A tryptophan in the terminal loop of the target, a DUF664 domain-containing protein from Eisenbacteria bacterium, sat beside a largely helical site with a mix of nonpolar and charged side chains. The binder was an 89-residue minibinder that met this site with two helices and the loop between them. Every structure and every effect on binding described here came from computational prediction, and none was measured.

Target sequence: MDLSNYFEETWKARRTLLGAAEKVTPEEWKREFEFSWRSMQKIFAHIIEVERSWMLEDILGKKYASVGDAEIQRLYATPSLTRARGNEVAGETRAVLAEYMPGKLDETREVKGADGSSIRLTVEEILTHVFTHELRHQGQLQVVLRLLGKKPPNADWF

Starting binder sequence: NEDLKLQYAMAESHQSQAKRIVRLPLKPNMFLKFLFEQLSMIEFVEKKINENFPNVEDPEDKKMVKEAKEFIKEAKKLIKEKIKEVESQ

Predicted starting complex, target first:
Amino acid sequence: MDLSNYFEETWKARRTLLGAAEKVTPEEWKREFEFSWRSMQKIFAHIIEVERSWMLEDILGKKYASVGDAEIQRLYATPSLTRARGNEVAGETRAVLAEYMPGKLDETREVKGADGSSIRLTVEEILTHVFTHELRHQGQLQVVLRLLGKKPPNADWF
Amino acid sequence: NEDLKLQYAMAESHQSQAKRIVRLPLKPNMFLKFLFEQLSMIEFVEKKINENFPNVEDPEDKKMVKEAKEFIKEAKKLIKEKIKEVESQ
């Protein structure tokens, strides 16, 4: 399988988890736990905004404006709005994949850590980090669903 | 018990995620790093269950501990088998 296939499978699993999220109440959607990014809403927002940030800022060299709490409440108010934003961001990521996969995966970028350190990563390494980052958070969404008393859906690849 | 419910949910998620993780198309160096990180997180949950819930008496809690340990056993098996496979490359 190539990177494009792994992103499509990751987004398919995201859509399965959003389907489960559409069955929770508005209160459950925002309910906070002492865990992860605290709520289903914020975990999904973190997944999608991190994907967009890596594509726009780190790969394409464009400005990414981080999303604050007020913007999260508007853009990610419901699972339906979250699905719409996720689809938009996935479209942007598909364009990056289409440009870089046919021979540009070895290009490098300087990536700055929160501590001010920097490392050089290839575009392939950045793209791989993005979908594996989401896999970790999808596991956390399964935990949140279980804590809400729901059966987490099977979000396996394939 | 809220802490047991959390550890159970984490164990269940690790089993589900292990099935996905072992199929990743990563180059050996990145894959081994990722696999060892996952194993460490699974082992942390195992340690918490063993230390905090060694002798539960409530029947539902006993069932949860047993199932969580089964999730952990399968997750560790999958990750350890993949580590050996990648190390042999």

Each trial was compared with the parent sequence, meaning the best design up to that point. All substitutions were in the binder.

In trial 1, p.Ala9Ile in helix 1 was predicted to leave the stability of the complex about unchanged. Alanine already lay against target Val143 and Arg146, and isoleucine also reached Leu147. Hydrogen bonds were both gained and lost elsewhere, and the extra nonpolar contact brought no net benefit.

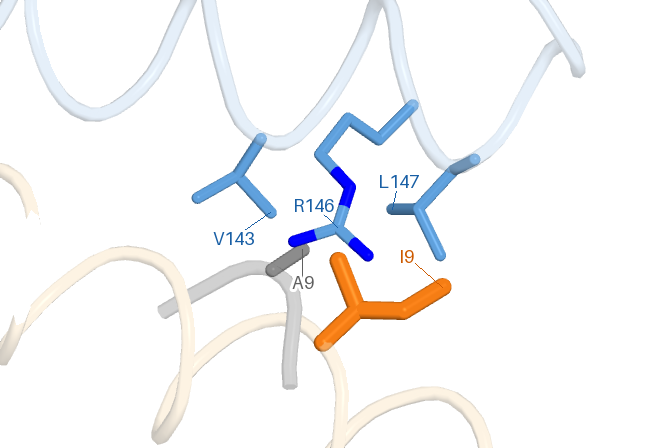
The p.Ala9Ile site, with the old side chain in gray, the new one in orange, and target Val143, Arg146 and Leu147 in blue. Only one of the repeated predictions is pictured each time, with dashes for its possible hydrogen bonds; the description keeps to bonds found in a majority of the models.

Trial 2, p.Glu12Asp in helix 1, was predicted to be neutral. Aspartate preserved the salt bridge that glutamate had made with target Arg146, suggesting that this long, flexible arginine could pair with an acid of either length. Glu12 stayed.

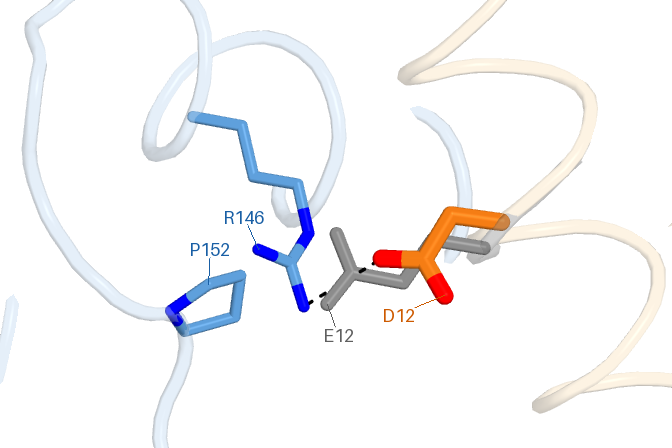
The p.Glu12Asp substitution with target Arg146 and Pro152.

Trial 3 combined p.Gln38Thr and p.Met41Leu in helix 2 and was predicted to stabilize the complex. Neither original residue had touched the target consistently, whereas Thr38 hydrogen-bonded to target Arg136 and Leu41 rested against it. That arginine also gained a salt bridge with binder Glu37 and a hydrogen bond to the backbone of binder Phe34. Arginine has a charged tip on a hydrocarbon stem, so a mix of polar and nonpolar partners probably suited it. Neither substitution could be credited alone, and both entered the parent sequence.

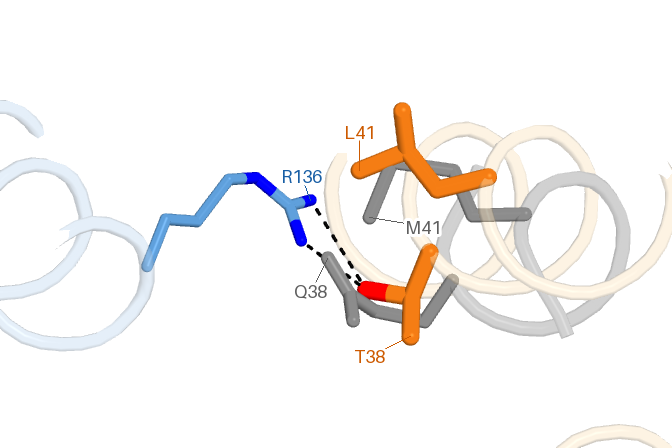
The p.Gln38Thr and p.Met41Leu substitutions with target Arg136.

In trial 4, p.Arg23Lys in helix 1 made little difference to predicted stability. The arginine had no persistent partner, and lysine only grazed target Trp157 and Phe158, so the parent sequence was retained.

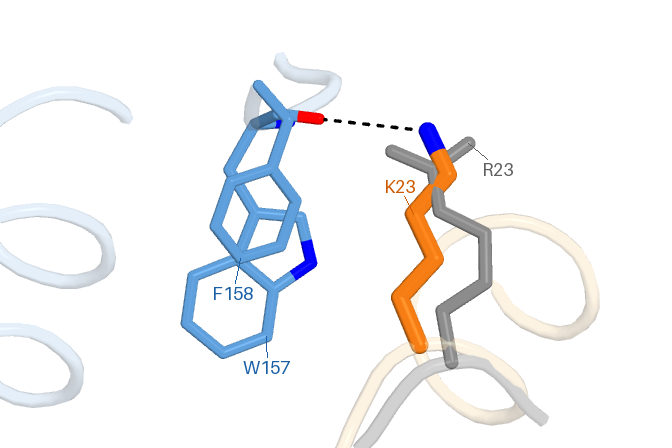
The p.Arg23Lys site with target Trp157 and Phe158.

Trial 5 paired p.Glu12Tyr in helix 1 with p.Pro25Leu in the loop and was predicted neither to stabilize nor to destabilize the complex. Tyrosine traded the salt bridge with target Arg146 for packing against Arg146 and Pro152, while binder position 25 shifted from target Tyr6 to Met1. The new packing may have offset the lost charge pair, although the two substitutions could have masked each other. Neither was kept.

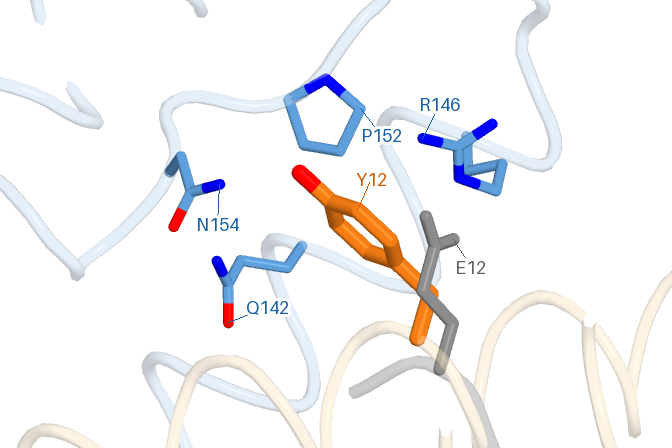
The p.Glu12Tyr substitution with target Gln142, Arg146, Pro152 and Asn154.

In trial 6, p.Glu12Ser and p.Gln17Trp, both in helix 1, were predicted to destabilize the complex severely. Glu12 had paired with target Arg146, and Gln17 had hydrogen-bonded to the backbone of target Leu135 while lying over Gly139. The variant could not be placed reliably, leaving its contacts unknown. A bulky indole may not have fitted so close to the target helix, but its effect could not be separated from that of the serine.

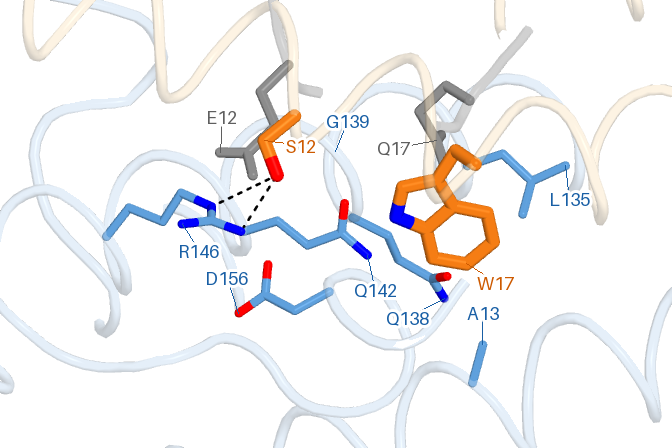
The p.Gln17Trp and p.Glu12Ser sites with target Leu135, Gly139, Arg146 and nearby residues.

Trial 7 introduced p.Leu6Phe in helix 1 and p.Val45Phe in helix 2, which together were predicted to destabilize the complex. Phe6 settled against target Phe35, Val143 and Leu147, which leucine had only brushed, and position 45 made no lasting target contact in either form. The backbone of binder Phe34 lost its hydrogen bond to target Arg136. That loss may have mattered, but the contacts did not reveal which substitution was responsible.

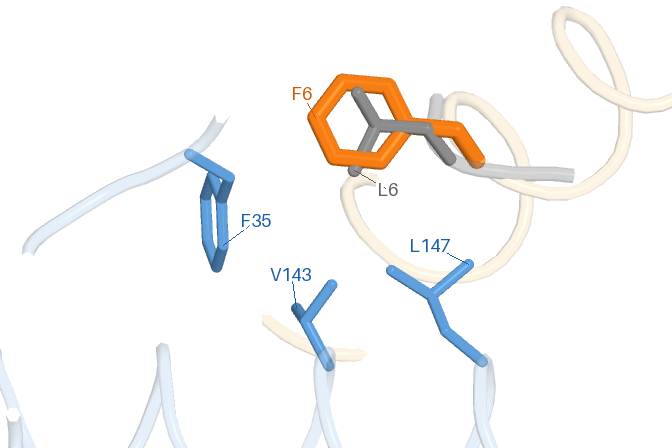
The p.Leu6Phe substitution with target Phe35, Val143 and Leu147.

The helix 2 substitution in trial 8, p.Glu37Arg, was predicted to destabilize the complex. Glutamate had formed a salt bridge with target Arg136, whereas the new arginine found no stable partner. Binder Phe34 and Thr38 also lost their hydrogen bonds to Arg136, consistent with a like charge disturbing the whole cluster.

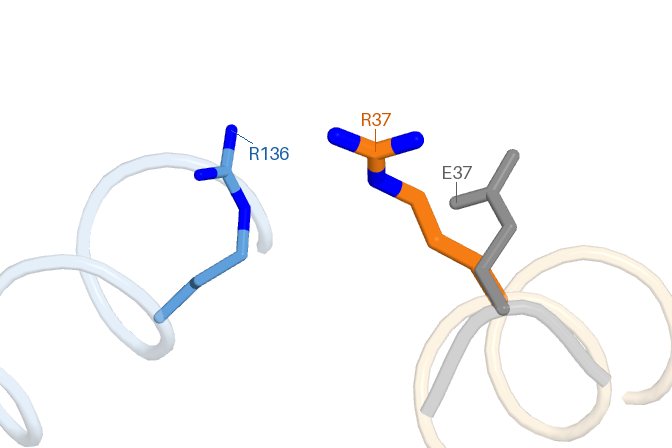
The p.Glu37Arg site with target Arg136.

In trial 9, the loop substitutions p.Leu24Tyr and p.Pro25Ala left predicted stability much as it was. Leu24 had lain against target Phe131 and Leu135, while tyrosine instead met Met1, Tyr6 and Glu9, hydrogen-bonding to the last. Ala25 gave up proline's contact with target Tyr6 and scarcely reached Met1. The loop apparently exchanged one set of contacts for a comparable one, and the parent sequence stood.

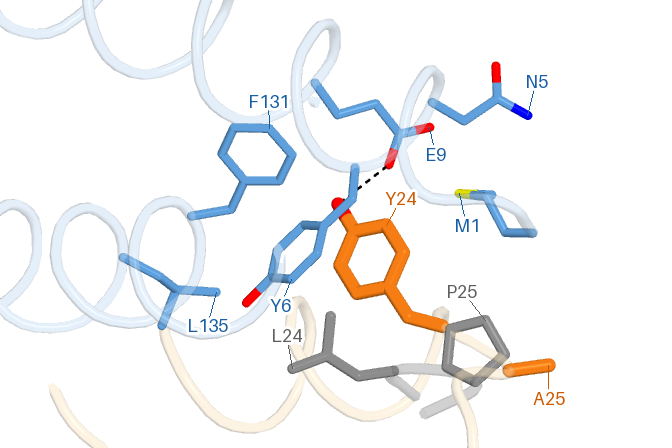
The p.Leu24Tyr and p.Pro25Ala substitutions with target Met1, Tyr6, Glu9, Phe131 and Leu135.

Trial 10, p.Ser13Leu in helix 1, was predicted to destabilize the complex. Serine had hydrogen-bonded to the backbone of target Gly139, and leucine replaced this with nonpolar contact at Gly139 and Val143. Binder Ala9, Met10 and Gln17 all lost packing, suggesting that the larger side chain held the helices apart.

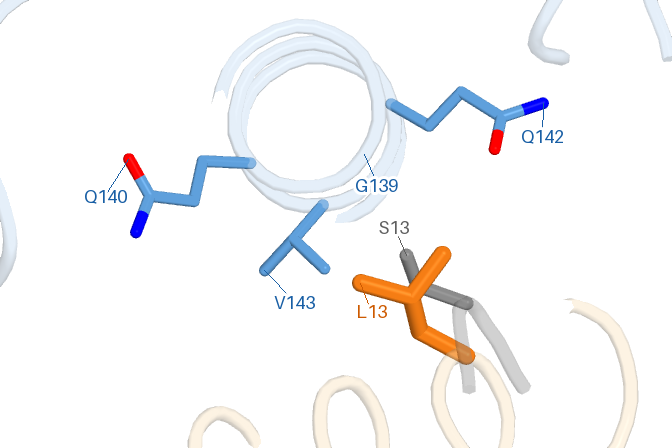
The p.Ser13Leu site with target Gly139, Gln140, Gln142 and Val143.

In trial 11, p.Tyr8Trp in helix 1 was predicted to stabilize the complex. Tyrosine had made no sustained contact, but tryptophan lay against target Arg146, plausibly because its broad, electron-rich ring suited the arginine's flat cationic group. Farther along, binder Arg20 and Arg23 gained hydrogen bonds to the target backbone at Ala155 and Trp157, respectively. Trp8 joined the parent sequence.

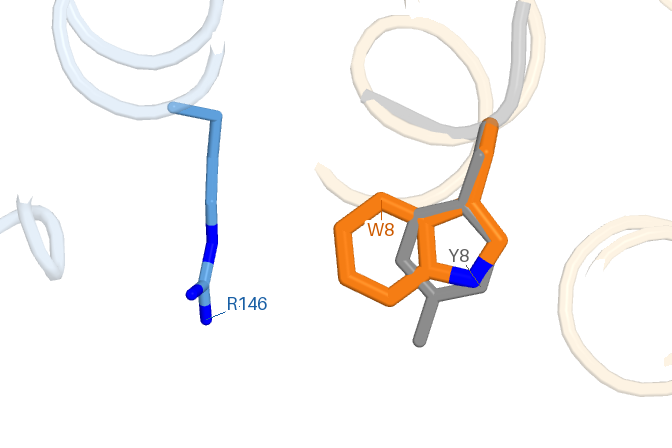
The p.Tyr8Trp substitution with target Arg146.

Trial 12 combined p.Arg20Asp and p.Ile21Asn in helix 1 and was predicted to destabilize the complex greatly. Arg20 had hydrogen-bonded to target Gln138 and the Ala155 backbone while leaning on Trp157. Aspartate lost these interactions and brought a negative charge close to target Asp156, and binder Arg23, Pro25 and Leu26 also lost contacts. Charge reversal was the likelier cause, since position 21 held no target contact before or after, but an indirect effect of Asn21 remained possible.

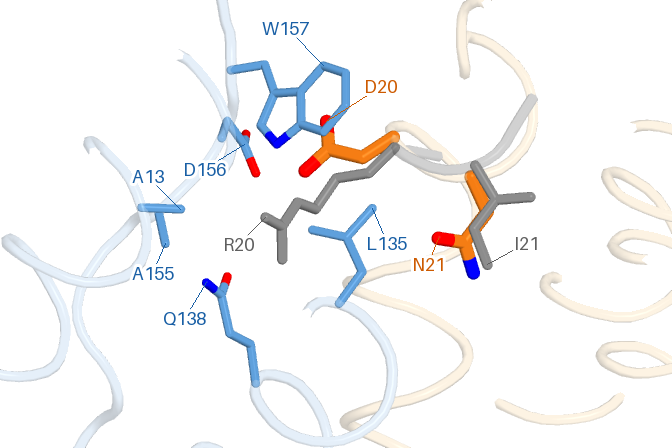
The p.Arg20Asp and p.Ile21Asn sites with target Gln138, Ala155, Asp156, Trp157 and nearby residues.

Trial 13 applied p.Ser13Leu to the parent sequence now carrying Trp8, and it was again predicted to destabilize the complex. Here serine had hydrogen-bonded to target Gln142 as well as the Gly139 backbone. Leucine touched Gly139 and Val143, but binder Ala9 and Gln17 once more lost packing, supporting the inference that this spot suited a small polar residue.

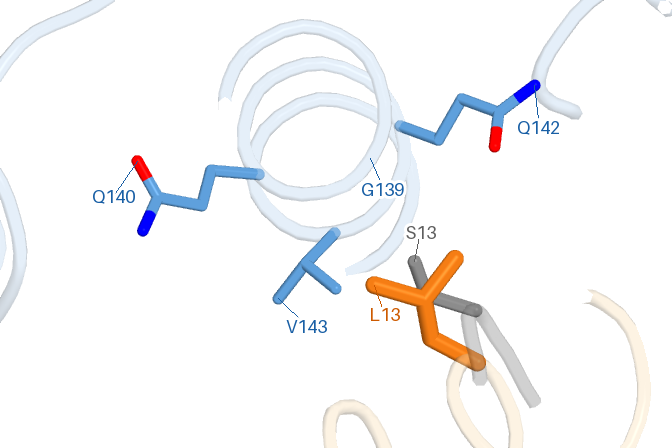
The p.Ser13Leu substitution among target Gly139, Gln140, Gln142 and Val143.

For p.Glu37Gln in helix 2, trial 14, no appreciable change in stability was predicted. A hydrogen bond to target Arg136 replaced the salt bridge. Read with trial 8, this suggested that a hydrogen-bond acceptor was enough, even without a negative charge. Glu37 was retained.

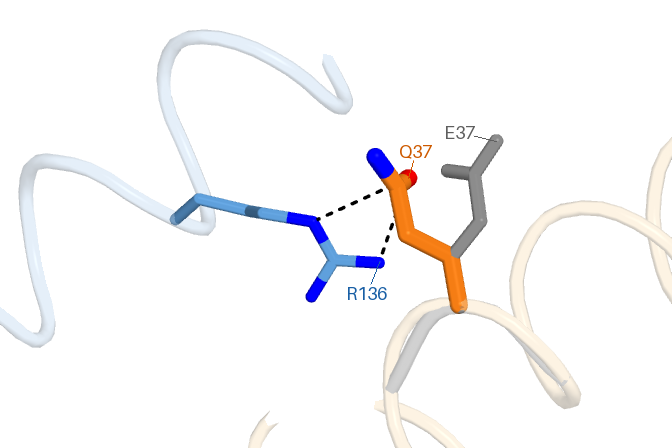
The p.Glu37Gln site with target Arg136.

In trial 15, the loop substitution p.Pro25Asn was predicted to stabilize the complex. Asparagine kept the backbone hydrogen bond to target Tyr6 but not proline's packing there. Binder Leu24 gained contact with target Tyr6 and Phe131, and binder Leu6 with target Leu147, while binder Arg20 and Arg23 lost their bonds to the target backbone at Ala155 and Trp157. The benefit was perhaps indirect, with asparagine letting the loop settle differently. Leucine and alanine had brought no gain here, though each had come with another substitution. Asn25 was kept.

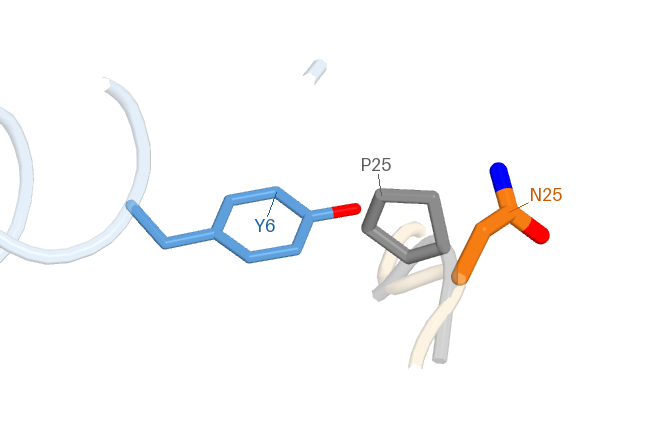
The p.Pro25Asn substitution with target Tyr6.

The best design carried p.Tyr8Trp, p.Pro25Asn, p.Gln38Thr and p.Met41Leu. It was predicted to form a far more stable complex than the starting binder, and its interface was modelled with confidence.

Final binder sequence: NEDLKLQWAMAESHQSQAKRIVRLNLKPNMFLKFLFETLSLIEFVEKKINENFPNVEDPEDKKMVKEAKEFIKEAKKLIKEKIKEVESQ

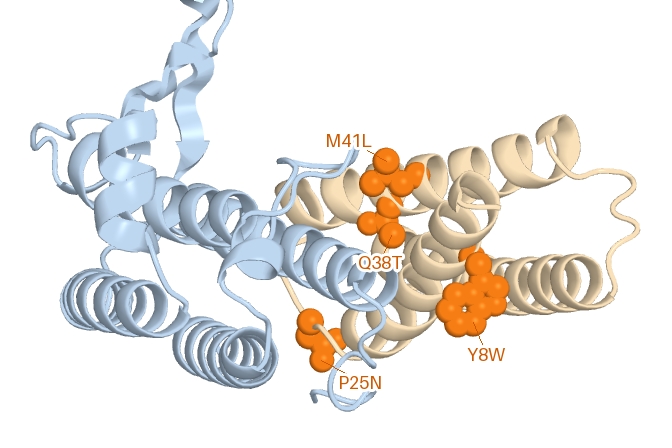
The whole final complex, with the target in pale blue, the binder in pale orange, and side chains that differ from the start as orange spheres.

Overall, the predictions favored a binder that surrounded target Arg136 and Arg146. At Arg136, this meant an acid or amide at binder position 37, the Thr38 and Leu41 pair, and Phe34 alongside. At Arg146, it meant a large aromatic at position 8, with an acid of either length accepted at position 12. Near target Gly139, the favored design kept a small hydrogen-bonding Ser13 and a slender polar Gln17, while the long, positive Arg20 reached target Gln138 and Trp157. In the binder loop, asparagine was favored at position 25, flanked by leucines lying against target Tyr6 and Phe131.

The predictions disfavored a bulky nonpolar residue at position 13 and a positive charge at 37. On the less certain evidence of paired substitutions, they also argued against tryptophan at 17, an acid at 20, and phenylalanines at 6 and 45 together. Extra nonpolar contact around target Val143 and Leu147 gave no predicted gain when hydrogen bonds were lost along with it.